The target is a STAS domain-containing protein from Kineosporia.

Target sequence: MSRDHQTSEPENDAPGDVVVLAQDDHTLVILHGEIDVRVSDELEYAGRFSIDAGRRTVMDVRHVTMMDSVGVSFVVRLAAGLRSTGAELLLQGPSRRVAELITLVGAGDLARWLPEEAQVADVSAGQS

Starting nanobody, numbered sequentially along the chain: QVQLVESGGGLVQAGGSLTLSCVASGRTSSIKTMGWFRQAPGKEREFVAAIILIFGITNYADSVKGRFTISRDDAKNTVYLQMNSLKPEETAVYYCAAKKRASSRVNEGLYEYWGQGTQVTVSS

Predicted complex (target, then binder):
Amino acid sequence: MSRDHQTSEPENDAPGDVVVLAQDDHTLVILHGEIDVRVSDELEYAGRFSIDAGRRTVMDVRHVTMMDSVGVSFVVRLAAGLRSTGAELLLQGPSRRVAELITLVGAGDLARWLPEEAQVADVSAGQS
Amino acid sequence: QVQLVESGGGLVQAGGSLTLSCVASGRTSSIKTMGWFRQAPGKEREFVAAIILIFGITNYADSVKGRFTISRDDAKNTVYLQMNSLKPEETAVYYCAAKKRASSRVNEGLYEYWGQGTQVTVSS
């Protein structure tokens, strides 16, 4: 007879977050936390918003703590969809692990990392 | 379980101002977005404003931009809607709502917790 004393499981476990915003000259997509199937509907919404806007999209991955194949597939499909409309996907944030995952799946040519000096404001760093 | 309680509704003349408050209690650490919806007589409930708590990002319906301001006091688990330059067509029941996701989507079906509503009446 085991019981569940788990009130303190660390893992739970909110899903990650996906926020999409229109900015003056680009669409901003912010990914935060664990990006997996639990945020599929939010990813789909953000992707459609971005492609429908028809402008370059900046995706901020600085605060991603985990990304699985659902997340990587989203990045690849958004990049390809934007390119087909003449726009591009630009990645923001020093996340070598996200960069390595995107390269591993063969999508390194579809999206570029913004250099530090061109990065847009980090809205999650104490926006005022 | 989260409870939301609104206050601050009432009667005001056109052009006037009111501030609504929404106090959250219960398991509030799970809430990532709080916002306001309203339902005018004979109409569907519509989005008014929201704040994404972790980012401090605010979002407003086009009809209220520039006149309404959403803000928060994290120490009190309270969100405010300051409404200025009120118009008679803004007469409605105003509902506080909250959801467990940080999201700019405005669809009311995404909001899991709702207050009882507070009446705002704007007379001409």
């Amino acid at each position: 007879m085991s019981r569940d004393h788990q009130t303190s499981e660390p893992e739970n476990d909110a899903p990650g977050d996906v926020v999409v915003l229109a900015q003056d000259d680009h669409t901003l997509v912010i990914l935060h936390g664990e990006i997996d199937v639990r945020v599929s509907d939010e990813l789909e919404y953000a992707g459609r918003f971005s492609i429908d806007a028809g402008r370059r999209t900046v995706m901020d991955v600085r605060h991603v703590t985990m990304m699985d194949s659902v997340g990587v597939s989203f990045v690849v499909r958004l990049a390809a969809g934007l390119r087909s409309t003449g726009a591009e996907l630009l990645l923001q944030g020093p996340s070598r692990r996200v960069a390595e995952l995107i390269t591993l799946v063969g999508a390194g040519d579809l999206a570029r990392w913004l250099p530090e000096e061109a990065q847009v404001a980090d809205v999650s760093a104490g926006q005022s | 379980q989260v409870q939301l309680v609104e206050s601050g509704g009432g009667l005001v003349q056109a052009g006037g101002s009111l501030t609504l408050s929404c106090v959250a209690s219960g398991r509030t650490s799970s809430i990532k977005t709080m916002g306001w919806f309203r339902q005018a007589p004979g109409k569907e409930r519509e989005f008014v404003a929201a704040i994404i708590l972790i980012f401090g990002i605010t979002n407003y319906a086009d009809s209220v931009k520039g006149r309404f301001t959403i803000s928060r006091d994290d120490a009190k688990n309270t969100v405010y809607l300051q409404m200025n330059s009120l118009k008679p067509e803004e007469t409605a029941v105003y509902y506080c709502a909250a959801k467990k996701r940080a999201s700019s989507r405005v669809n009311e079906g995404l909001y899991e917790y709702w207050g009882q509503g507070t009446q705002v009446t704007v007379s001409s």

All structures and binding outcomes here are computed predictions, not assay results.

S103T and R105D, both in CDR3, likely make the nanobody a much tighter binder than the starting design. Binder S103 only grazes the target, whereas T103 packs against target V20 and Y45. Binder R105 forms a salt bridge with target E42; D105 gives this up, hydrogen bonds to target Y45 and packs against F49. The pose shifts, and binder R101 comes to rest on that same tyrosine. Closer packing around it may explain the gain, though neither edit can be credited alone. This design becomes the parent.

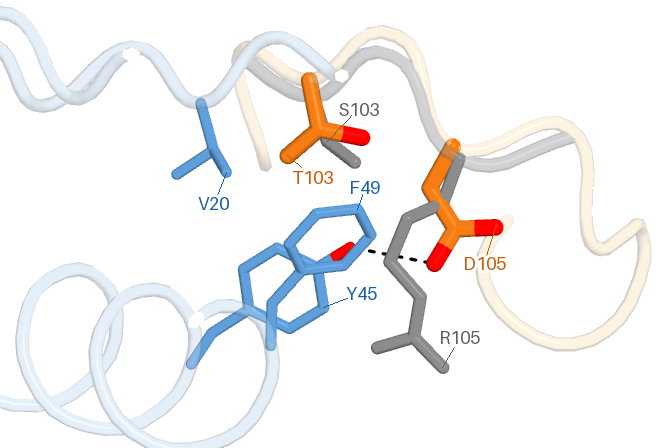
S103T and R105D near target V20, Y45 and F49, with the old binder overlaid on the new pose; old side chains are gray, new ones orange and target residues blue. These views use one predicted model apiece and draw its polar contacts as dashes; only those that persist from model to model count as bonds in the text.

In CDR2, I52L is predicted to make the nanobody bind no differently. Isoleucine packs on target V19, while leucine only brushes V19 and L21, so this contact seems to contribute little. The parent stays.

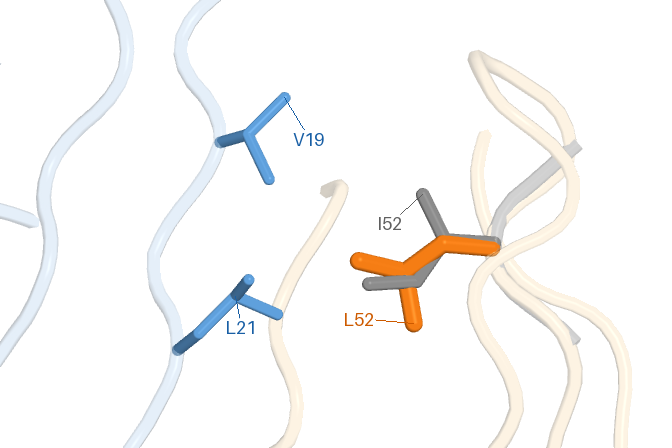
I52L beside target V19 and L21.

With L53F in CDR2 plus T103S and D105R, predicted binding deteriorates sharply. Binder F53 has no steady contact, and the leucine it replaces hardly had one. The other edits restore the starting residues, shifting the pose and undoing the packing of position 103 on target V20 and Y45 and of position 105 on F49. These reversals are the probable cause, and the parent is kept.

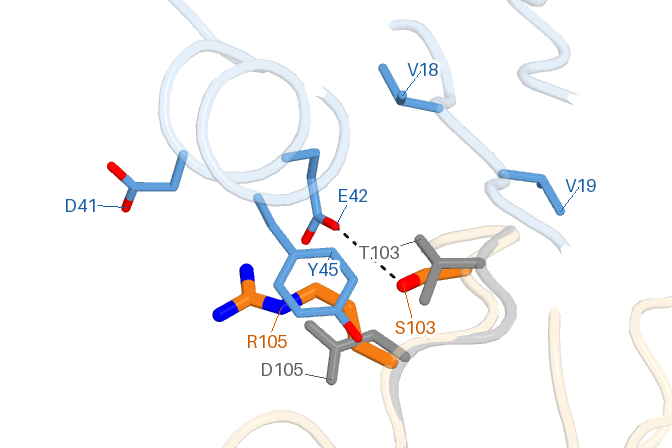
T103S and D105R near target V18, V19, D41, E42 and Y45, with the old binder overlaid on the new pose.

The modelled grip of the F55Y, R101E variant loosens. In CDR2, Y55 keeps the phenylalanine's contacts with target V19, H32 and S124 and adds I30 and Q127. In CDR3, E101 still packs on target Y45. The contacts do not explain the loss, although a glutamate near target D41 and E42 could be repelled. Neither edit is kept.

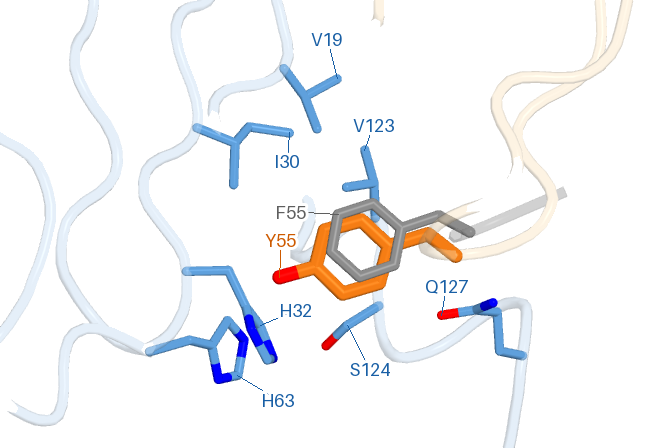
F55Y among target V19, I30, H32, H63, V123, S124 and Q127.

R101Y alone likely gives a much tighter binder than the parent. Arginine packs on target Y45, but tyrosine packs on both E42 and Y45, suggesting that its broad ring suits this helix face. Nearby, binder K100 gains a salt bridge with target D41, and binder T103 gains hydrogen bonds to target Y45 and the V20 backbone. This design is the new parent.

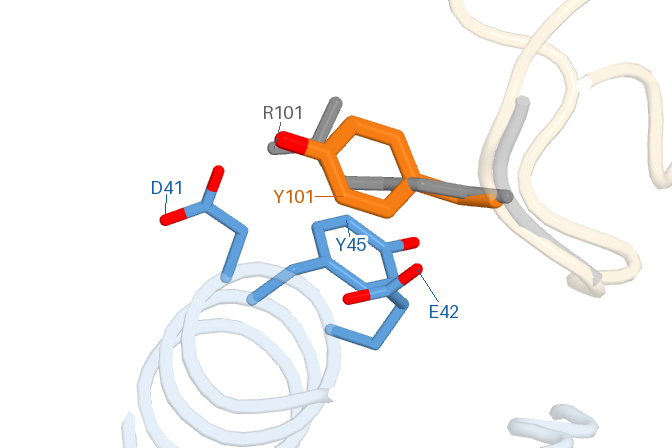
R101Y beside target D41, E42 and Y45.

Y101N with T103V is predicted to make the nanobody bind far worse. The smaller N101 no longer packs on target E42. Valine resembles threonine in shape and still packs on target V20 and Y45, even reaching F49, but it has no hydroxyl, and both hydrogen bonds at position 103 disappear. The pose shifts and the binder's K100 salt bridge breaks. Either edit could be responsible, and both are dropped.

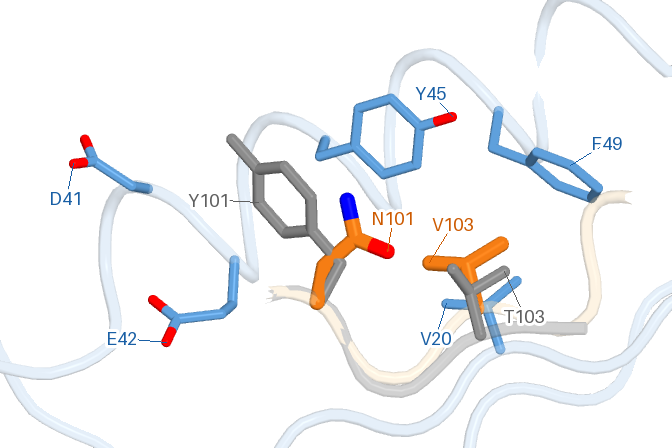
Y101N and T103V near target V20, D41, E42, Y45 and F49.

For Y101H, computed binding deteriorates steeply. Histidine still packs on target E42 and Y45, and the only contact lost is between binder K100 and target D41. That hardly accounts for so large an effect; perhaps the smaller, more polar ring covers the helix less well. The parent retains Y101.

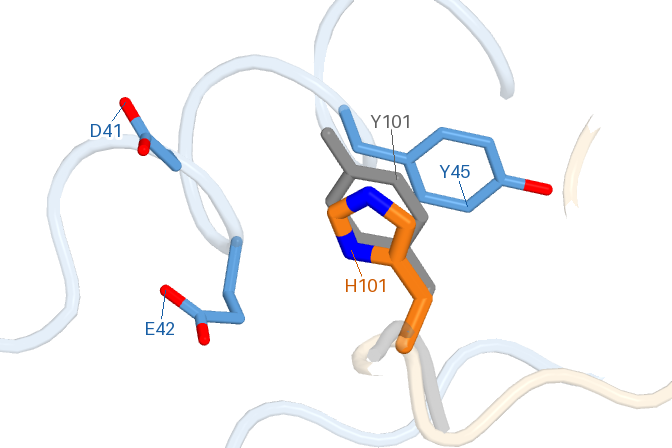
Y101H beside target D41, E42 and Y45.

With G56N in CDR2 and D105E and L110I in CDR3, the predicted grip neither tightens nor loosens. Binder N56 skims target Q127 and S128, where glycine had no steady contact. E105 repeats the aspartate's contacts with target Y45 and F49, and I110 packs on Y45 as leucine does. Salt bridges from binder K32 and K100 to target D17 and D41 vanish, hinting that neither is essential. The parent is unchanged.

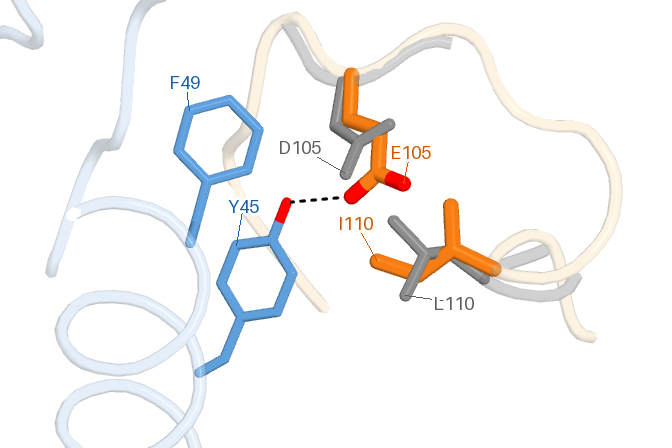
D105E and L110I beside target Y45 and F49.

T103F likely makes a looser binder. Phenylalanine packs on target V20, E42 and Y45 but cannot form the threonine's hydrogen bonds. Its bulk also seems to disturb its neighbours: binder Y101 loses its packing on target Y45, binder D105 leaves target F49, and the K100 salt bridge breaks. The parent keeps T103.

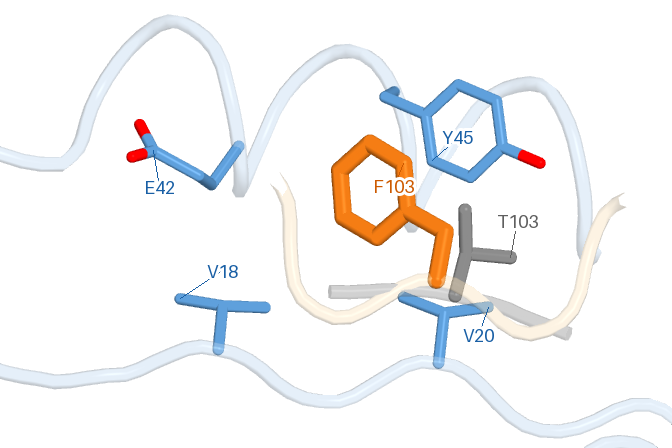
T103F among target V18, V20, E42 and Y45.

Together, the CDR3 edits A102M, S104I and D105L are expected to make binding much worse. In the parent, binder A102 and S104 pair their backbones with target V20, like one strand alongside another, and S104 also hydrogen bonds to the target's A22 backbone. The variant has no reliable pose, so its contacts are unknown. Larger hydrophobic side chains might crowd this pairing, and L105 cannot replace the aspartate's hydrogen bond to target Y45. None is kept.

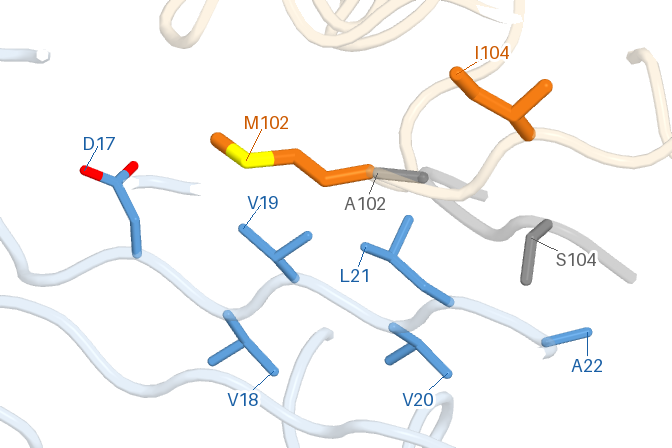
A102M and S104I along target D17 to A22.

With I54E and G56N in CDR2 and S104N in CDR3, predicted binding improves. Binder N104 preserves the serine's hydrogen bonds to target V20 and A22 and its packing on L21, and adds packing on A22. Binder E54 gives up the isoleucine's contact with target D17, which binder F55 picks up. E54 and N56 only graze target Q127. The closer fit at position 104 is a plausible cause, but it is not isolated. All three edits pass into the new parent.

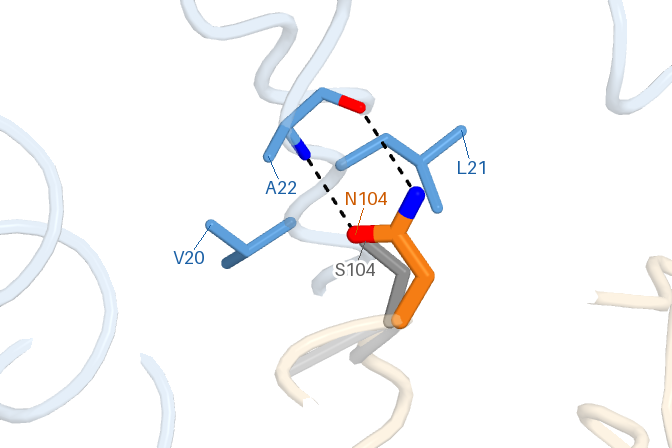
S104N beside target V20, L21 and A22.

The computed grip of the N56Q, L110I variant is about the same as the parent's. Binder Q56 loses a marginal touch on target Q127, and I110 maintains the packing on target Y45. Both positions appear to accept similar side chains, and the parent stands.

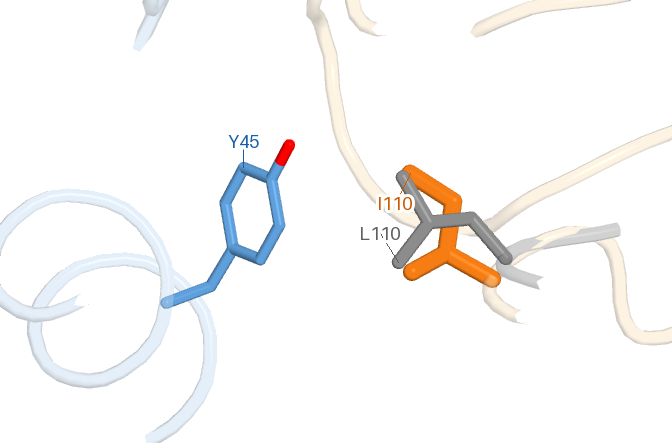
L110I beside target Y45.

K100S likely leaves the binder neither tighter nor looser. The lysine's salt bridge with target D41 gives way to a faint contact between serine and target E42. This single edit suggests that the bridge adds little, as is common for charge pairs exposed to water. The parent retains K100.

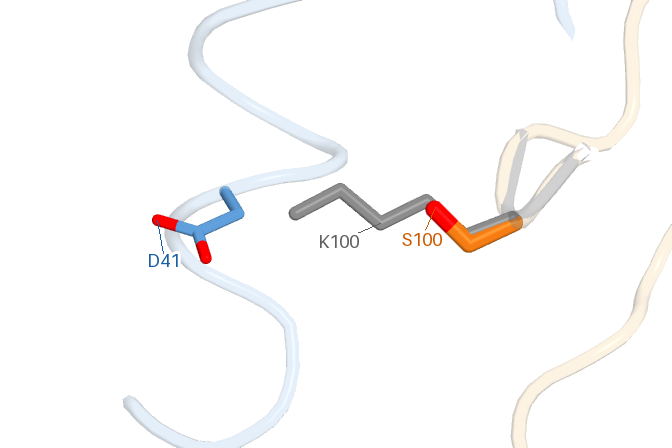
K100S beside target D41.

A102L with N104W is predicted to make the nanobody bind far worse. In the parent, binder A102 packs on target V19, N104 packs on L21 and A22, and both pair with the V20 backbone. No dependable pose emerges for the variant. Once more, bulk at both positions may keep the backbones apart. Both edits are discarded.

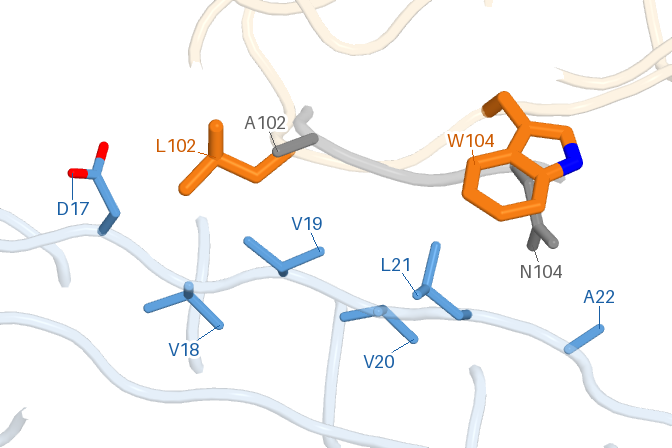
A102L and N104W along target D17 to A22, with the variant overlaid on the parent's pose.

For F55Y on its own, modelled binding persists essentially unchanged. Tyrosine keeps the ring's packing on target D17, V19, H32 and S124 and adds a hydrogen bond to D17, with no evident benefit. This points to R101E as the costly half of the earlier pair, although the parent has since changed. F55 remains.

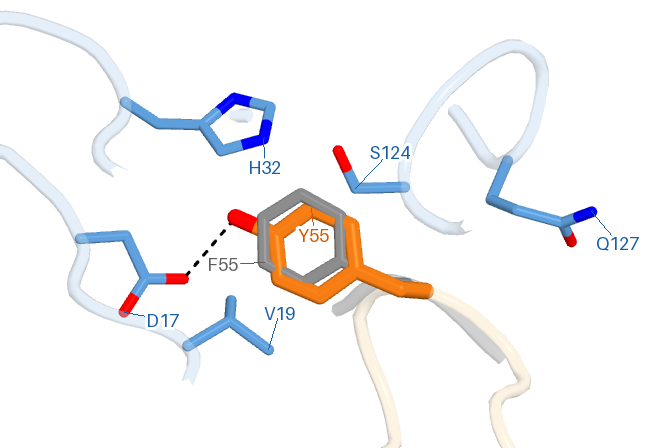
F55Y among target D17, V19, H32, S124 and Q127.

The predicted grip of the L110V variant neither tightens nor loosens. The shorter valine scarcely reaches target Y45, binder T103 loses its hydrogen bond to that residue, and the K100 salt bridge goes. These contacts seem dispensable here, and the parent is retained.

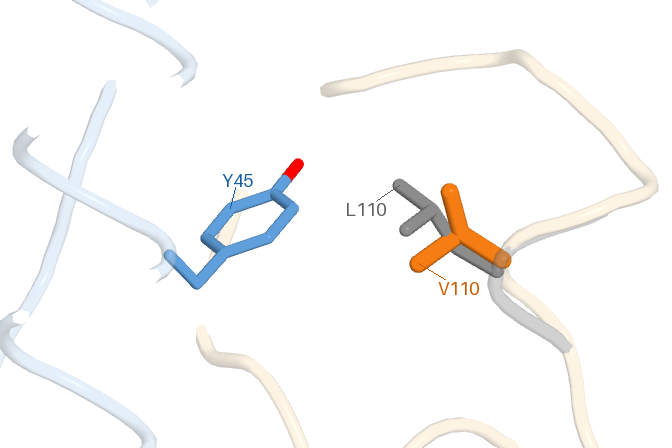
L110V beside target Y45.

F55H and N104Y likely make a much looser binder. Binder H55 trades packing on target D17 for a hydrogen bond and keeps its other contacts. Binder Y104 still packs on target L21 but loses the hydrogen bonds to V20 and A22, and binder T103 loses its bond to target Y45. Disrupted strand pairing is the likelier cause, though the histidine may contribute. Neither edit is kept.

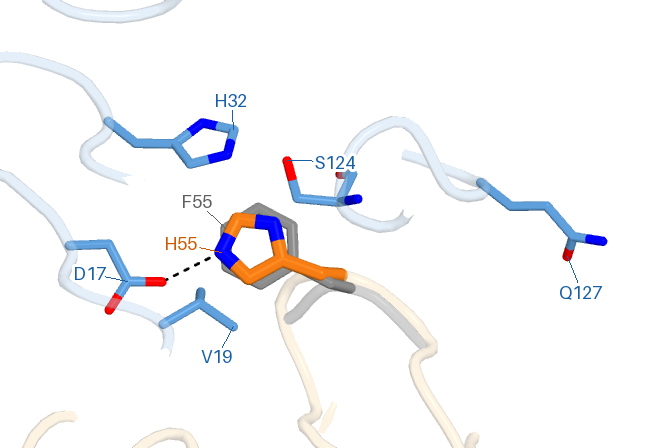
F55H among target D17, V19, H32, S124 and Q127.

The best design carries I54E, G56N, R101Y, S103T, S104N and R105D, and is predicted to bind far better than the starting nanobody, with a confidently modelled interface.

Final sequence: QVQLVESGGGLVQAGGSLTLSCVASGRTSSIKTMGWFRQAPGKEREFVAAIILEFNITNYADSVKGRFTISRDDAKNTVYLQMNSLKPEETAVYYCAAKKYATNDVNEGLYEYWGQGTQVTVSS

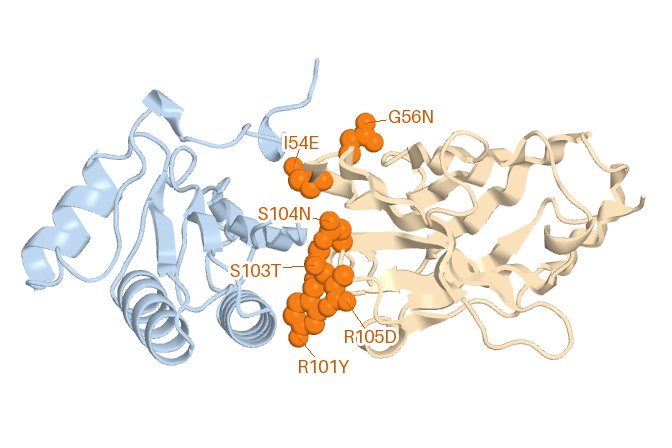
The final complex, with the target pale blue, the binder pale orange and the side chains that differ from the start as orange spheres.

The predictions favor a CDR3 that pairs with the target strand at V19 to A22 while covering the helix around target Y45. On the binder, that means tyrosine at 101, a small residue such as alanine at 102, threonine at 103 for both packing and hydrogen bonding, and a compact polar residue such as asparagine at 104. At 105, aspartate or glutamate can hydrogen bond to target Y45 and pack on F49. In CDR2, phenylalanine or tyrosine at 55 covers target V19, H32 and S124, while binder I57 rests on target L21 and V123.

Binder positions 52, 56, 100 and 110 tolerate the edits tried, and the salt bridges appear secondary. The predictions argue against replacing Y101 with a smaller polar residue, giving up the hydroxyl at 103, or placing bulky side chains at 102 to 104, where the two backbones need to meet.